# Fitting a minibinder to a plant JmjC domain

A phenylalanine projects from one strand of this target, offering a broad aromatic face amid a patch of hydrophobic side chains. The target is a JmjC domain-containing protein from flowering plants (Mesangiospermae), and its partner here was an 85-residue minibinder. Every structure and binding outcome below was computed, not measured.

Target sequence: MWSSDSANMTYLAQHPLFDQIKELHEDIAIPEYCCAGGGELQSLNAWFGPQGTVTPLHHDPHHNLFAQVLGRKYFRLYPSSVSGDLYPHTETMLSNTSQVDLDNIDEKEFPRTQDIEFMDGILEEGDLLYIPPKWWHYVRSLSISFSVSFWWRTHLASGSS

Starting binder: GVIEMDLRAPRDPEDERLFLKGIRKVAGFLARFMAAAYLDPGDPDYEVVVTYSAEEIPPEDGDPDAVVFRATYDVEIVPRKKKSQ

Computed backbone of the complex, before any changes:
């Protein structure tokens, strides 16, 4: 409860860092083109919370460089290409979230999820994880944790810009 | 440049101490991120320095069980100090 409210700071759209990040693309190997093509940074988010906090399996439309500042977290990633096998909610407003509870998979209702390859690991204090747009991720705090996400978008893809 | 964030946490002394430690450590990640943004890898002439402060402010909703910290990060690109020149 407490840490969830902290992650949604009103700070998001007007953070000066986002304008400066537009020039990152040539110097960062993992997020090489965060600002290429006039992309706009969306937010700098922070999470602080107790051991056992779970962010359920979902995806976002942003590039995400996830920094583990304090504590340890388990993560699991699935590529966007397997979205159909993760049983997104059928309502459009919830379609970025999976119906599957990775802590207790209902194999009768969600049979294909068990067969999908994924990447997982443990983020230790000091680690960075790049999560591409539309990739599915699940995160579980293994200790009291402080994490920061840098979100940005590019406008090179078809769409608003 | 200056980055300011308002961060809400529970009013609990142990949690507040860890939270403030986290706010401090963000400066290190921000420096690394900004160096990647604005400097060539291994730039010999410049570095990114981030200094920070945090100020407790009352939550807007008046919740007596919450505290808000306003964290301020001052990000500068400065000439690197030379050791043997």
């Amino acid at each position: 409860m407490w840490s969830s409210d902290s992650a949604n700071m009103t700070y998001l759209a007007q953070h000066p860092l986002f304008d400066q990040i537009k020039e990152l693309h040539e110097d960062i190997a993992i997020p090489e083109y965060c600002c290429a093509g006039g992309g706009e940074l969306q937010s700098l988010n922070a999470w602080f919370g107790p051991q056992g906090t779970v962010t359920p399996l979902h995806h976002d439309p942003h590039h995400n460089l996830f920094a583990q500042v304090l504590g340890r977290k388990y993560f699991r990633l699935y590529p966007s290409s397997v979205s159909g096998d993760l049983y997104p909610h059928t309502e459009t407003m919830l379609s970025n979230t999976s119906q599957v509870d990775l802590d207790n998979i209902d194999e009768k209702e969600f049979p294909r999820t068990q067969d999908i390859e994924f990447m997982d690991g443990i983020l230790e204090e000091g680690d960075l994880l790049y999560i591409p747009p539309k990739w599915w991720h699940y995160v579980r705090s293994l200790s009291i944790s402080f994490s920061v996400s840098f979100w940005w978008r590019t406008h090179l893809a078809s769409g608003s810009s | 440049g200056v980055i300011e964030m308002d961060l809400r946490a529970p009013r609990d002394p142990e949690d507040e101490r860890l939270f403030l430690k986290g706010i401090r450590k963000v400066a290190g990640f921000l420096a690394r991120f900004m160096a990647a943004a604005y400097l060539d890898p291994g730039d010999p002439d410049y570095e990114v320095v981030v200094t920070y402060s945090a100020e407790e402010i009352p939550p807007e909703d008046g919740d007596p069980d919450a505290v808000v910290f306003r964290a301020t990060y001052d990000v500068e690109i400065v000439p690197r100090k030379k050791k043997s020149q």

That phenylalanine is Phe146. In the starting model, the binder laid its helix across it and the target's Phe48, Val69 and Phe150. A script made each mutant from the incumbent, the best design so far, and the two were then compared. All changes were in the binder.

## 1. Phe19→Ala

This change brought a large predicted loss. Phe19, on the binder's helix, had rested against target Phe48 and Phe146, and with alanine the calculation found no reliable placement for the binder. A methyl group probably could not fill the space left between those rings.

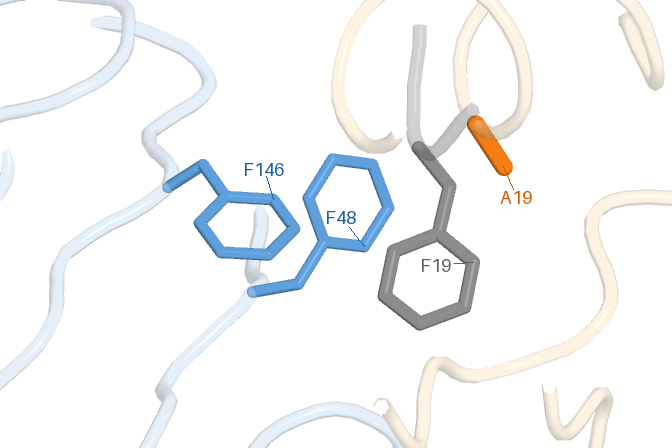
Phe19→Ala laid onto the earlier pose, with the old side chain in gray, the new one in orange, and target Phe48 and Phe146 in blue. These views use one predicted model apiece and draw its polar contacts as dashes; a bond that most other predictions lack is treated as absent in the text.

## 2. Phe33→Ile + Met34→Ile

Predicted binding was essentially unchanged, and the incumbent stayed. On the helix, Ile33 kept the phenylalanine's contacts with target Leu65 and Phe150 and added Leu128, while Ile34 gave up the methionine's contact with target Leu17. The pose shifted, bringing binder Leu30 onto target Phe150, so the hydrophobic gains and losses may have balanced.

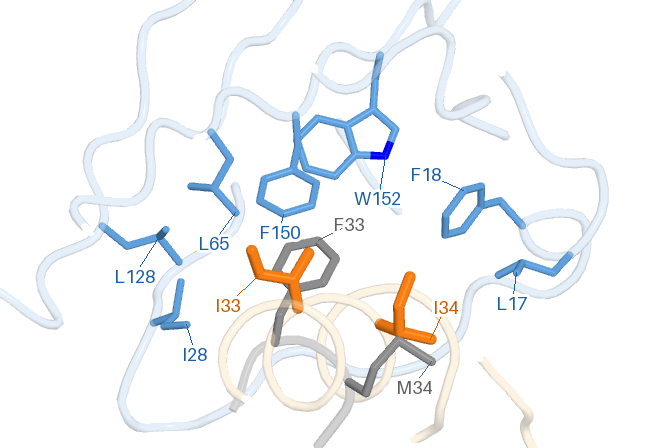
Phe33→Ile + Met34→Ile, with target residues including Leu17, Leu65, Leu128 and Phe150.

## 3. Val26→Thr

The calculation strongly favored this mutant, which became the incumbent. Val26, in the middle of the helix, had touched target Val69 and Phe146, whereas threonine sat against Val148. As the binder shifted, its Pro10 reached target Phe48 and its Phe33 reached target Trp152, although its Lys25 lost a salt bridge to target Glu125.

Threonine keeps valine's branched shape but replaces a methyl with a hydroxyl. No hydrogen bond to the target appeared for that group, so the benefit may have come from reseating the helix.

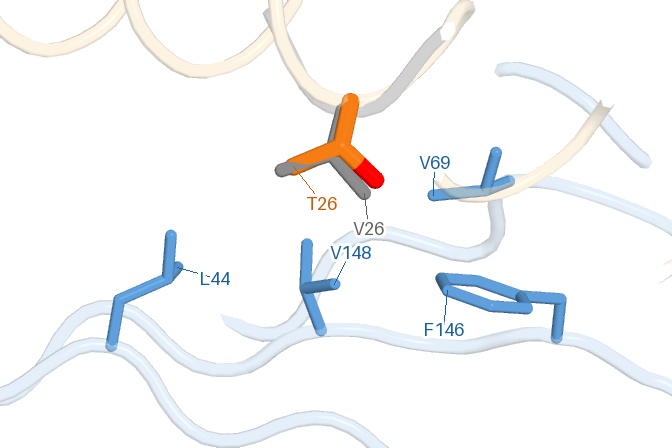
Val26→Thr near target Val69, Phe146 and Val148, with the old binder laid onto the new pose.

## 4. Val2→Phe + Ala31→Lys

Predicted binding was reduced, and the pair was dropped. Neither original residue had a stable target contact. The new phenylalanine, on the first strand, only grazed target Gln20, and the lysine on the helix found no partner. Binder Pro10 also slipped off target Phe48, so the added bulk apparently disturbed the pose for little return.

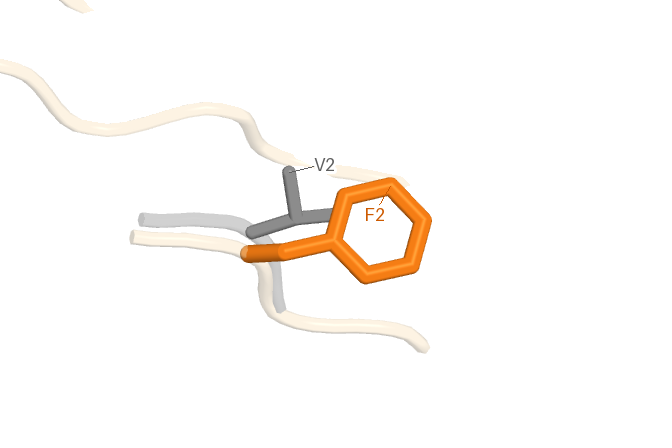
Val2→Phe, with the old binder laid onto the new pose and no target residue close enough to draw.

## 5. Asp15→Asn

A predicted gain made this mutant the incumbent. Both side chains lay against target Phe48 from the helix, but a neutral amide plausibly suits an aromatic neighbor better than a carboxylate, which is costly to shield from water. Binder Leu7 also gained target Phe146 and binder Leu18 gained target Leu70, while Pro10 left Phe48.

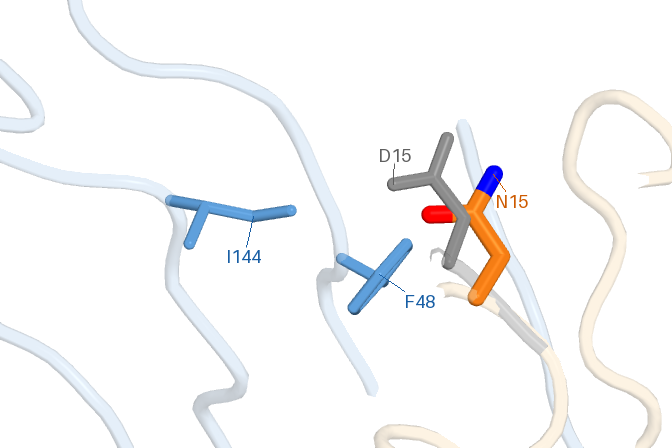
Asp15→Asn beside target Phe48 and Ile144.

## 6. Leu20→Val + Arg24→Val

The calculation disfavored this pair, and neither change was kept. On the helix, Leu20 had lacked a lasting contact and Arg24 had only brushed target Met9. Val20 now met target Trp2, Leu17 and Phe18, and Val24 met target Ile21. However, binder Ala36 lost target Leu17 and binder Tyr52 lost target Met9, suggesting that the new hydrophobic contacts displaced a better arrangement.

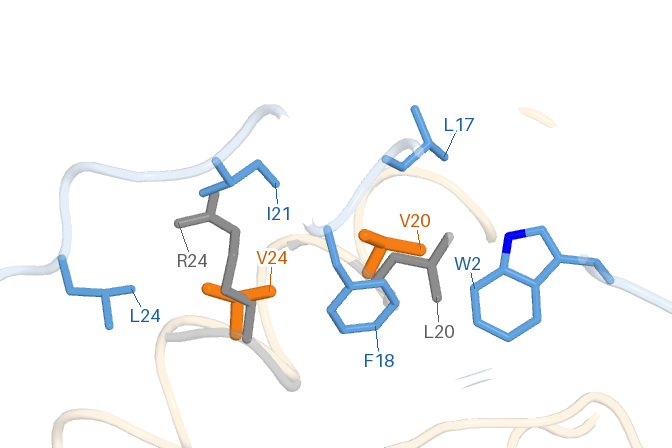
Leu20→Val + Arg24→Val near target Trp2, Leu17, Phe18 and Ile21, with the old binder laid onto the new pose.

## 7. Ile23→Leu + Tyr52→Phe

The result was a predicted loss, leaving the incumbent in place. Leu23 pressed on target Phe146, which isoleucine had only skimmed. On the second strand, Tyr52 had lain along target Ala7, Asn8 and Met9, with a backbone hydrogen bond to Asn8. Phe52 kept none of this, and the binder adopted a different pose. Phenylalanine can make the same backbone bond, so the missing hydroxyl is no simple explanation, and either change could have been responsible.

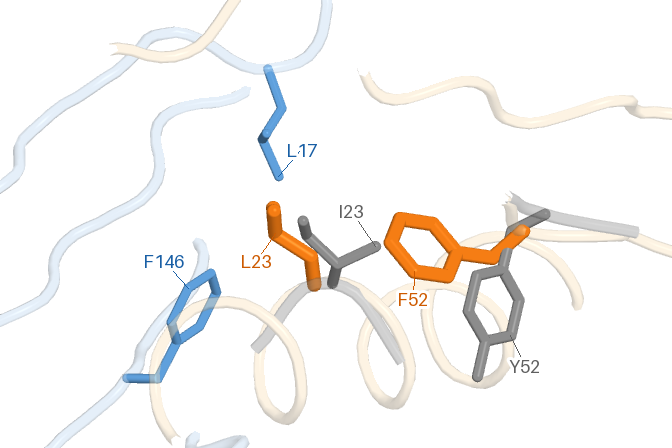
Ile23→Leu + Tyr52→Phe with target Leu17 and Phe146, the old binder laid onto the new pose.

## 8. Leu7→Val + Gly22→Ala

Predicted binding improved, and both changes were carried forward. On the first strand, Val7 retained leucine's contacts with target Ala46 and Phe146 and added Phe48. Ala22 settled against target Leu70 and Phe146, which glycine had scarcely reached. Its methyl may both fill a gap and steady the helix, though neither change was tested alone.

Elsewhere, binder Met5 gained target Phe146, binder Glu56 gained target Trp2, and the Lys25 salt bridge returned. Binder Phe19 and Ala36 lost target Phe48 and Leu17, respectively.

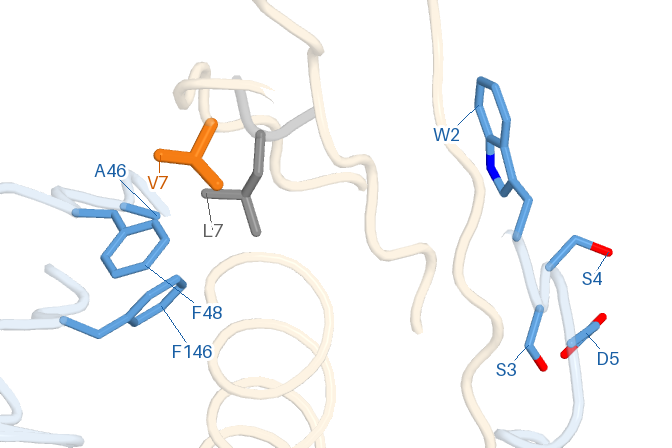
Leu7→Val, with target residues including Trp2, Ala46, Phe48 and Phe146.

## 9. Met5→Ala + Val7→Met

This mutant was strongly disfavored by the calculation and set aside. Met5 had stretched across target Leu44, Ala46, Phe146 and Val148, and alanine held none of them. Met7 kept target Ala46 and Phe146 but lost Phe48. A long side chain farther along the strand apparently could not replace the one removed.

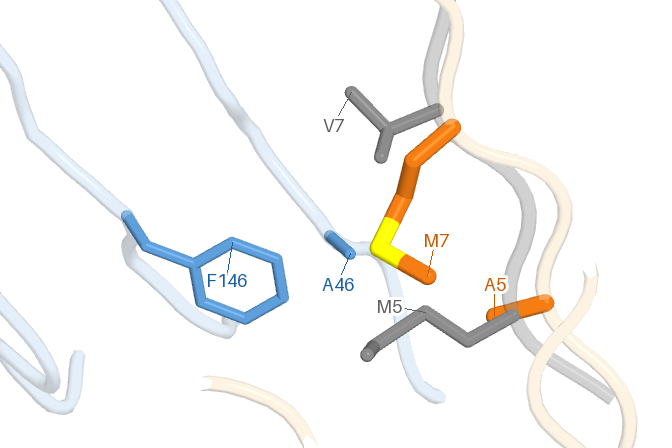
Met5→Ala + Val7→Met near target Ala46 and Phe146, with the old binder laid onto the new pose.

## 10. Ile3→Glu

The prediction stayed about level, so isoleucine remained. Glutamate preserved this first-strand position's contact with target Leu44 and added Leu41, presumably through its methylene groups. In the shifted pose, binder Ala37 gained target Trp152, while binder Ala31, Glu47 and Tyr52 lost target Tyr11, Leu12 and Ala7, respectively.

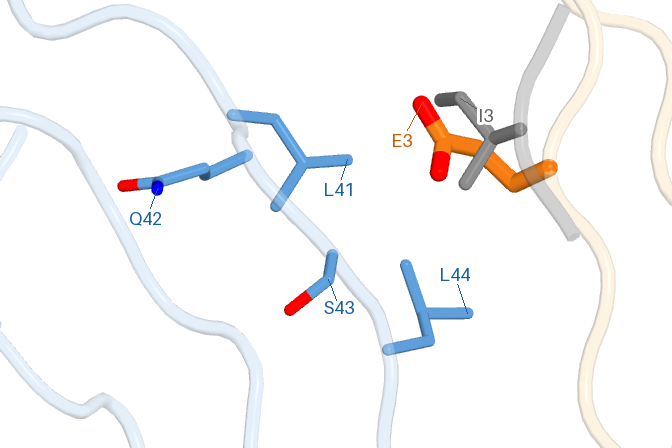
Ile3→Glu beside target Leu41, Gln42, Ser43 and Leu44.

## 11. Met34→Phe + Tyr73→Phe

Predicted binding fell sharply, and the incumbent held. Met34 had lightly touched target Leu41 and Trp152, while Tyr73, on the third strand, had leaned on target Leu44. The binder took a different pose in which neither phenylalanine had a consistent partner. A rigid ring at 34 or the lost hydroxyl at 73 could have been the cause.

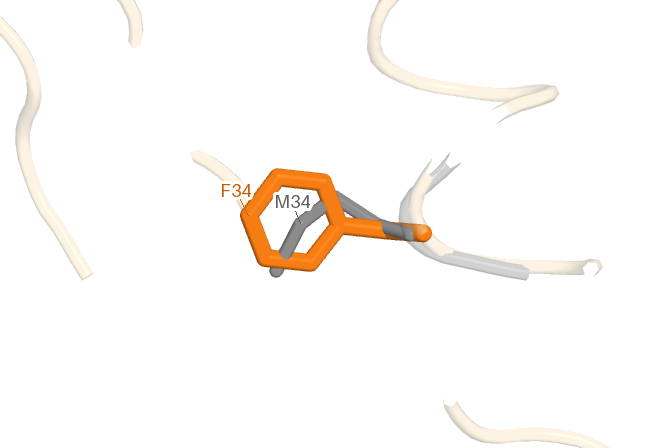
Met34→Phe, with the old binder laid onto the new pose and no target residue near enough to show.

## 12. Phe19→Ala

Repeated on the newer incumbent, this change again gave a large predicted loss and was discarded. The ring had covered target Phe146, whereas alanine touched Phe48. Binder Ala31, Glu47 and Tyr52 also lost contacts along the target's N-terminal loop, suggesting that the ring helped position the whole binder.

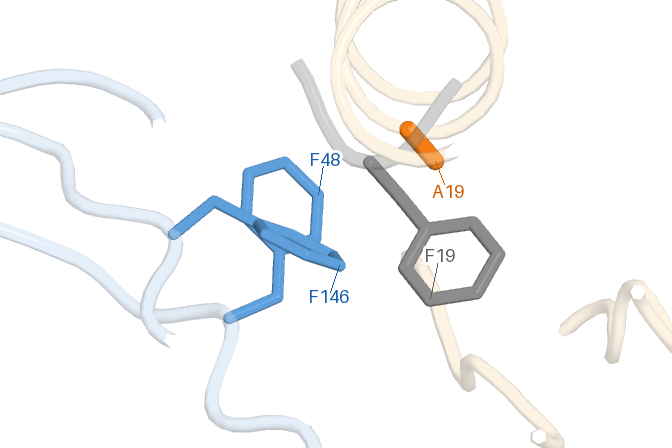
Phe19→Ala with target Phe48 and Phe146.

## 13. Gly28→Glu

The calculation had no real preference, and glycine stayed. This helix position traded a faint contact with target Tyr11 for packing against Met9. There seemed to be room for a charged side chain beside that loop, but little reward.

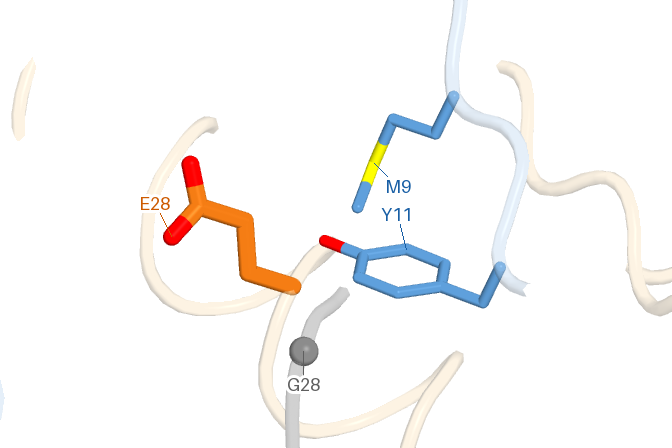
Gly28→Glu near target Met9 and Tyr11.

## 14. Ile3→Tyr + Ser53→Thr

Predicted binding was about the same, and the pair was not adopted. Tyr3 kept target Leu44, added Leu41 and hydrogen-bonded to that residue's backbone. Binder Met34 also settled onto Leu41. On the second strand, serine had brushed target Asp5, Ala7 and Asn8, and threonine brushed only Asn8. The contacts do not explain why the added interactions earned nothing.

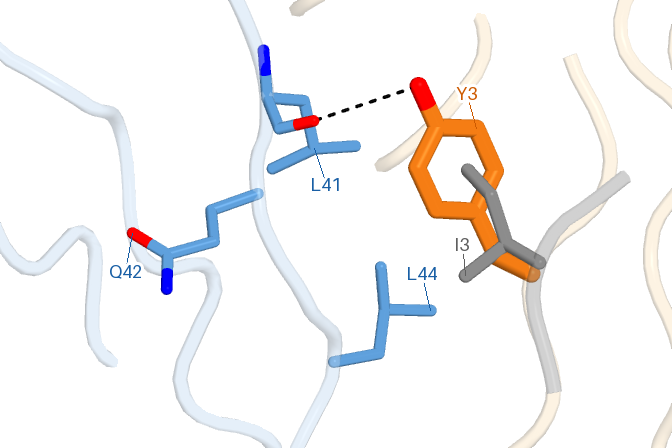
Ile3→Tyr beside target Leu41, Gln42 and Leu44.

## 15. Arg24→Lys

This swap was neutral in the calculation, so arginine was retained. Both residues reached from the helix to target Met9. Each has a long aliphatic stem and a positive tip, which probably made them interchangeable here.

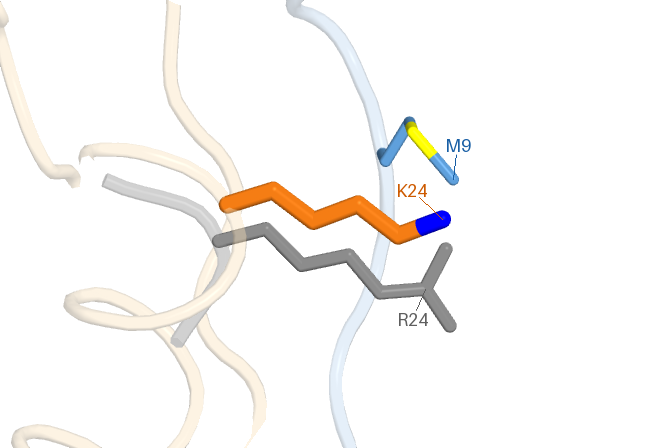
Arg24→Lys next to target Met9.

## 16. Ile3→Glu + Phe19→Ala

Together these changes left predicted binding roughly unchanged, and the incumbent stood. Glu3 again added target Leu41 to Leu44, and position 19 again exchanged target Phe146 for Phe48. Binder Ala37 gained target Trp152, while binder Val7, Tyr52 and Glu56 lost target Phe48, Ala7 and Trp2, respectively.

Alanine alone had been very costly, so the need for Phe19 appears to depend on context. The contacts do not show clearly how glutamate compensated.

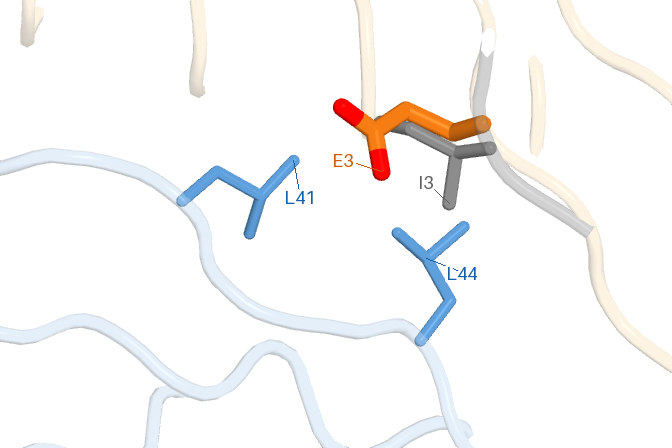
Ile3→Glu near target Leu41 and Leu44, with the old binder laid onto the new pose.

## 17. Met34→Pro

A large predicted loss ruled this mutant out. Methionine's light contacts with target Leu41 and Trp152 disappeared, and binder Phe29, Ala31 and Phe33 lost target Phe150, Tyr11 and Trp152, respectively. Proline lacks the backbone hydrogen that a helix uses for bonding, so it probably distorted this stretch and displaced its neighbors.

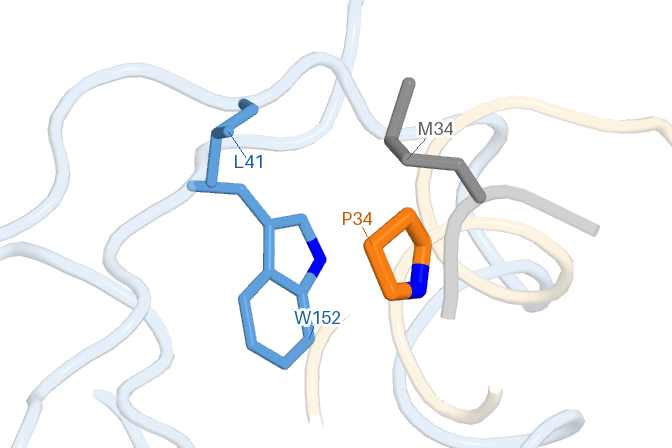
Met34→Pro with target Leu41 and Trp152.

## What this target wants from a binder

The best design was mutant 8, which carried Leu7→Val + Asp15→Asn + Gly22→Ala + Val26→Thr. It showed a large predicted gain over the start, and its interface was modelled with confidence.

Final binder: GVIEMDVRAPRDPENERLFLKAIRKTAGFLARFMAAAYLDPGDPDYEVVVTYSAEEIPPEDGDPDAVVFRATYDVEIVPRKKKSQ

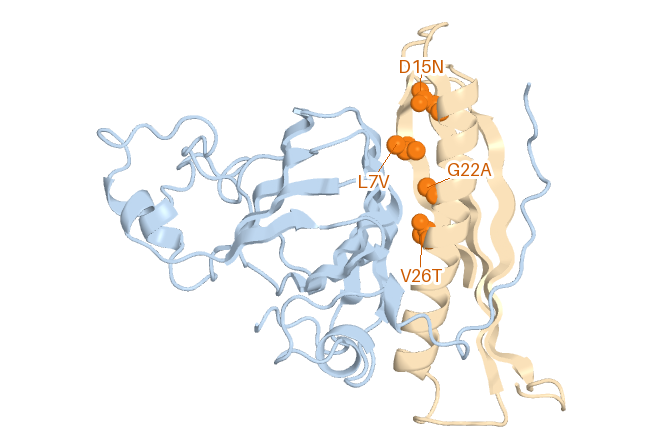
The final complex, with the target in pale blue, the binder in pale orange, and side chains that differ from the start as orange spheres.

The predictions favor a mostly hydrophobic face over the target's strands. Binder Met5, Val7, Leu18 and Phe19 covered the patch around target Phe48 and Phe146, while binder Phe29 and Phe33 covered the one around target Phe150. Binder Val50 and Tyr52 added backbone hydrogen bonds to the target's N-terminal loop.

Within that face, the calculation preferred modest side chains: threonine at 26, neutral asparagine at 15, and valine at 7 paired with alanine at 22. It tolerated glutamate or tyrosine at 3, lysine at 24 and glutamate at 28, without rewarding them.

The predictions argue against proline at 34 and against trimming Phe19, which was tolerated only alongside Glu3. They also favor keeping Met5, Tyr52 and Tyr73, although that evidence came from paired changes. New hydrophobic contacts are best judged by how well the rest of the modelled interface holds.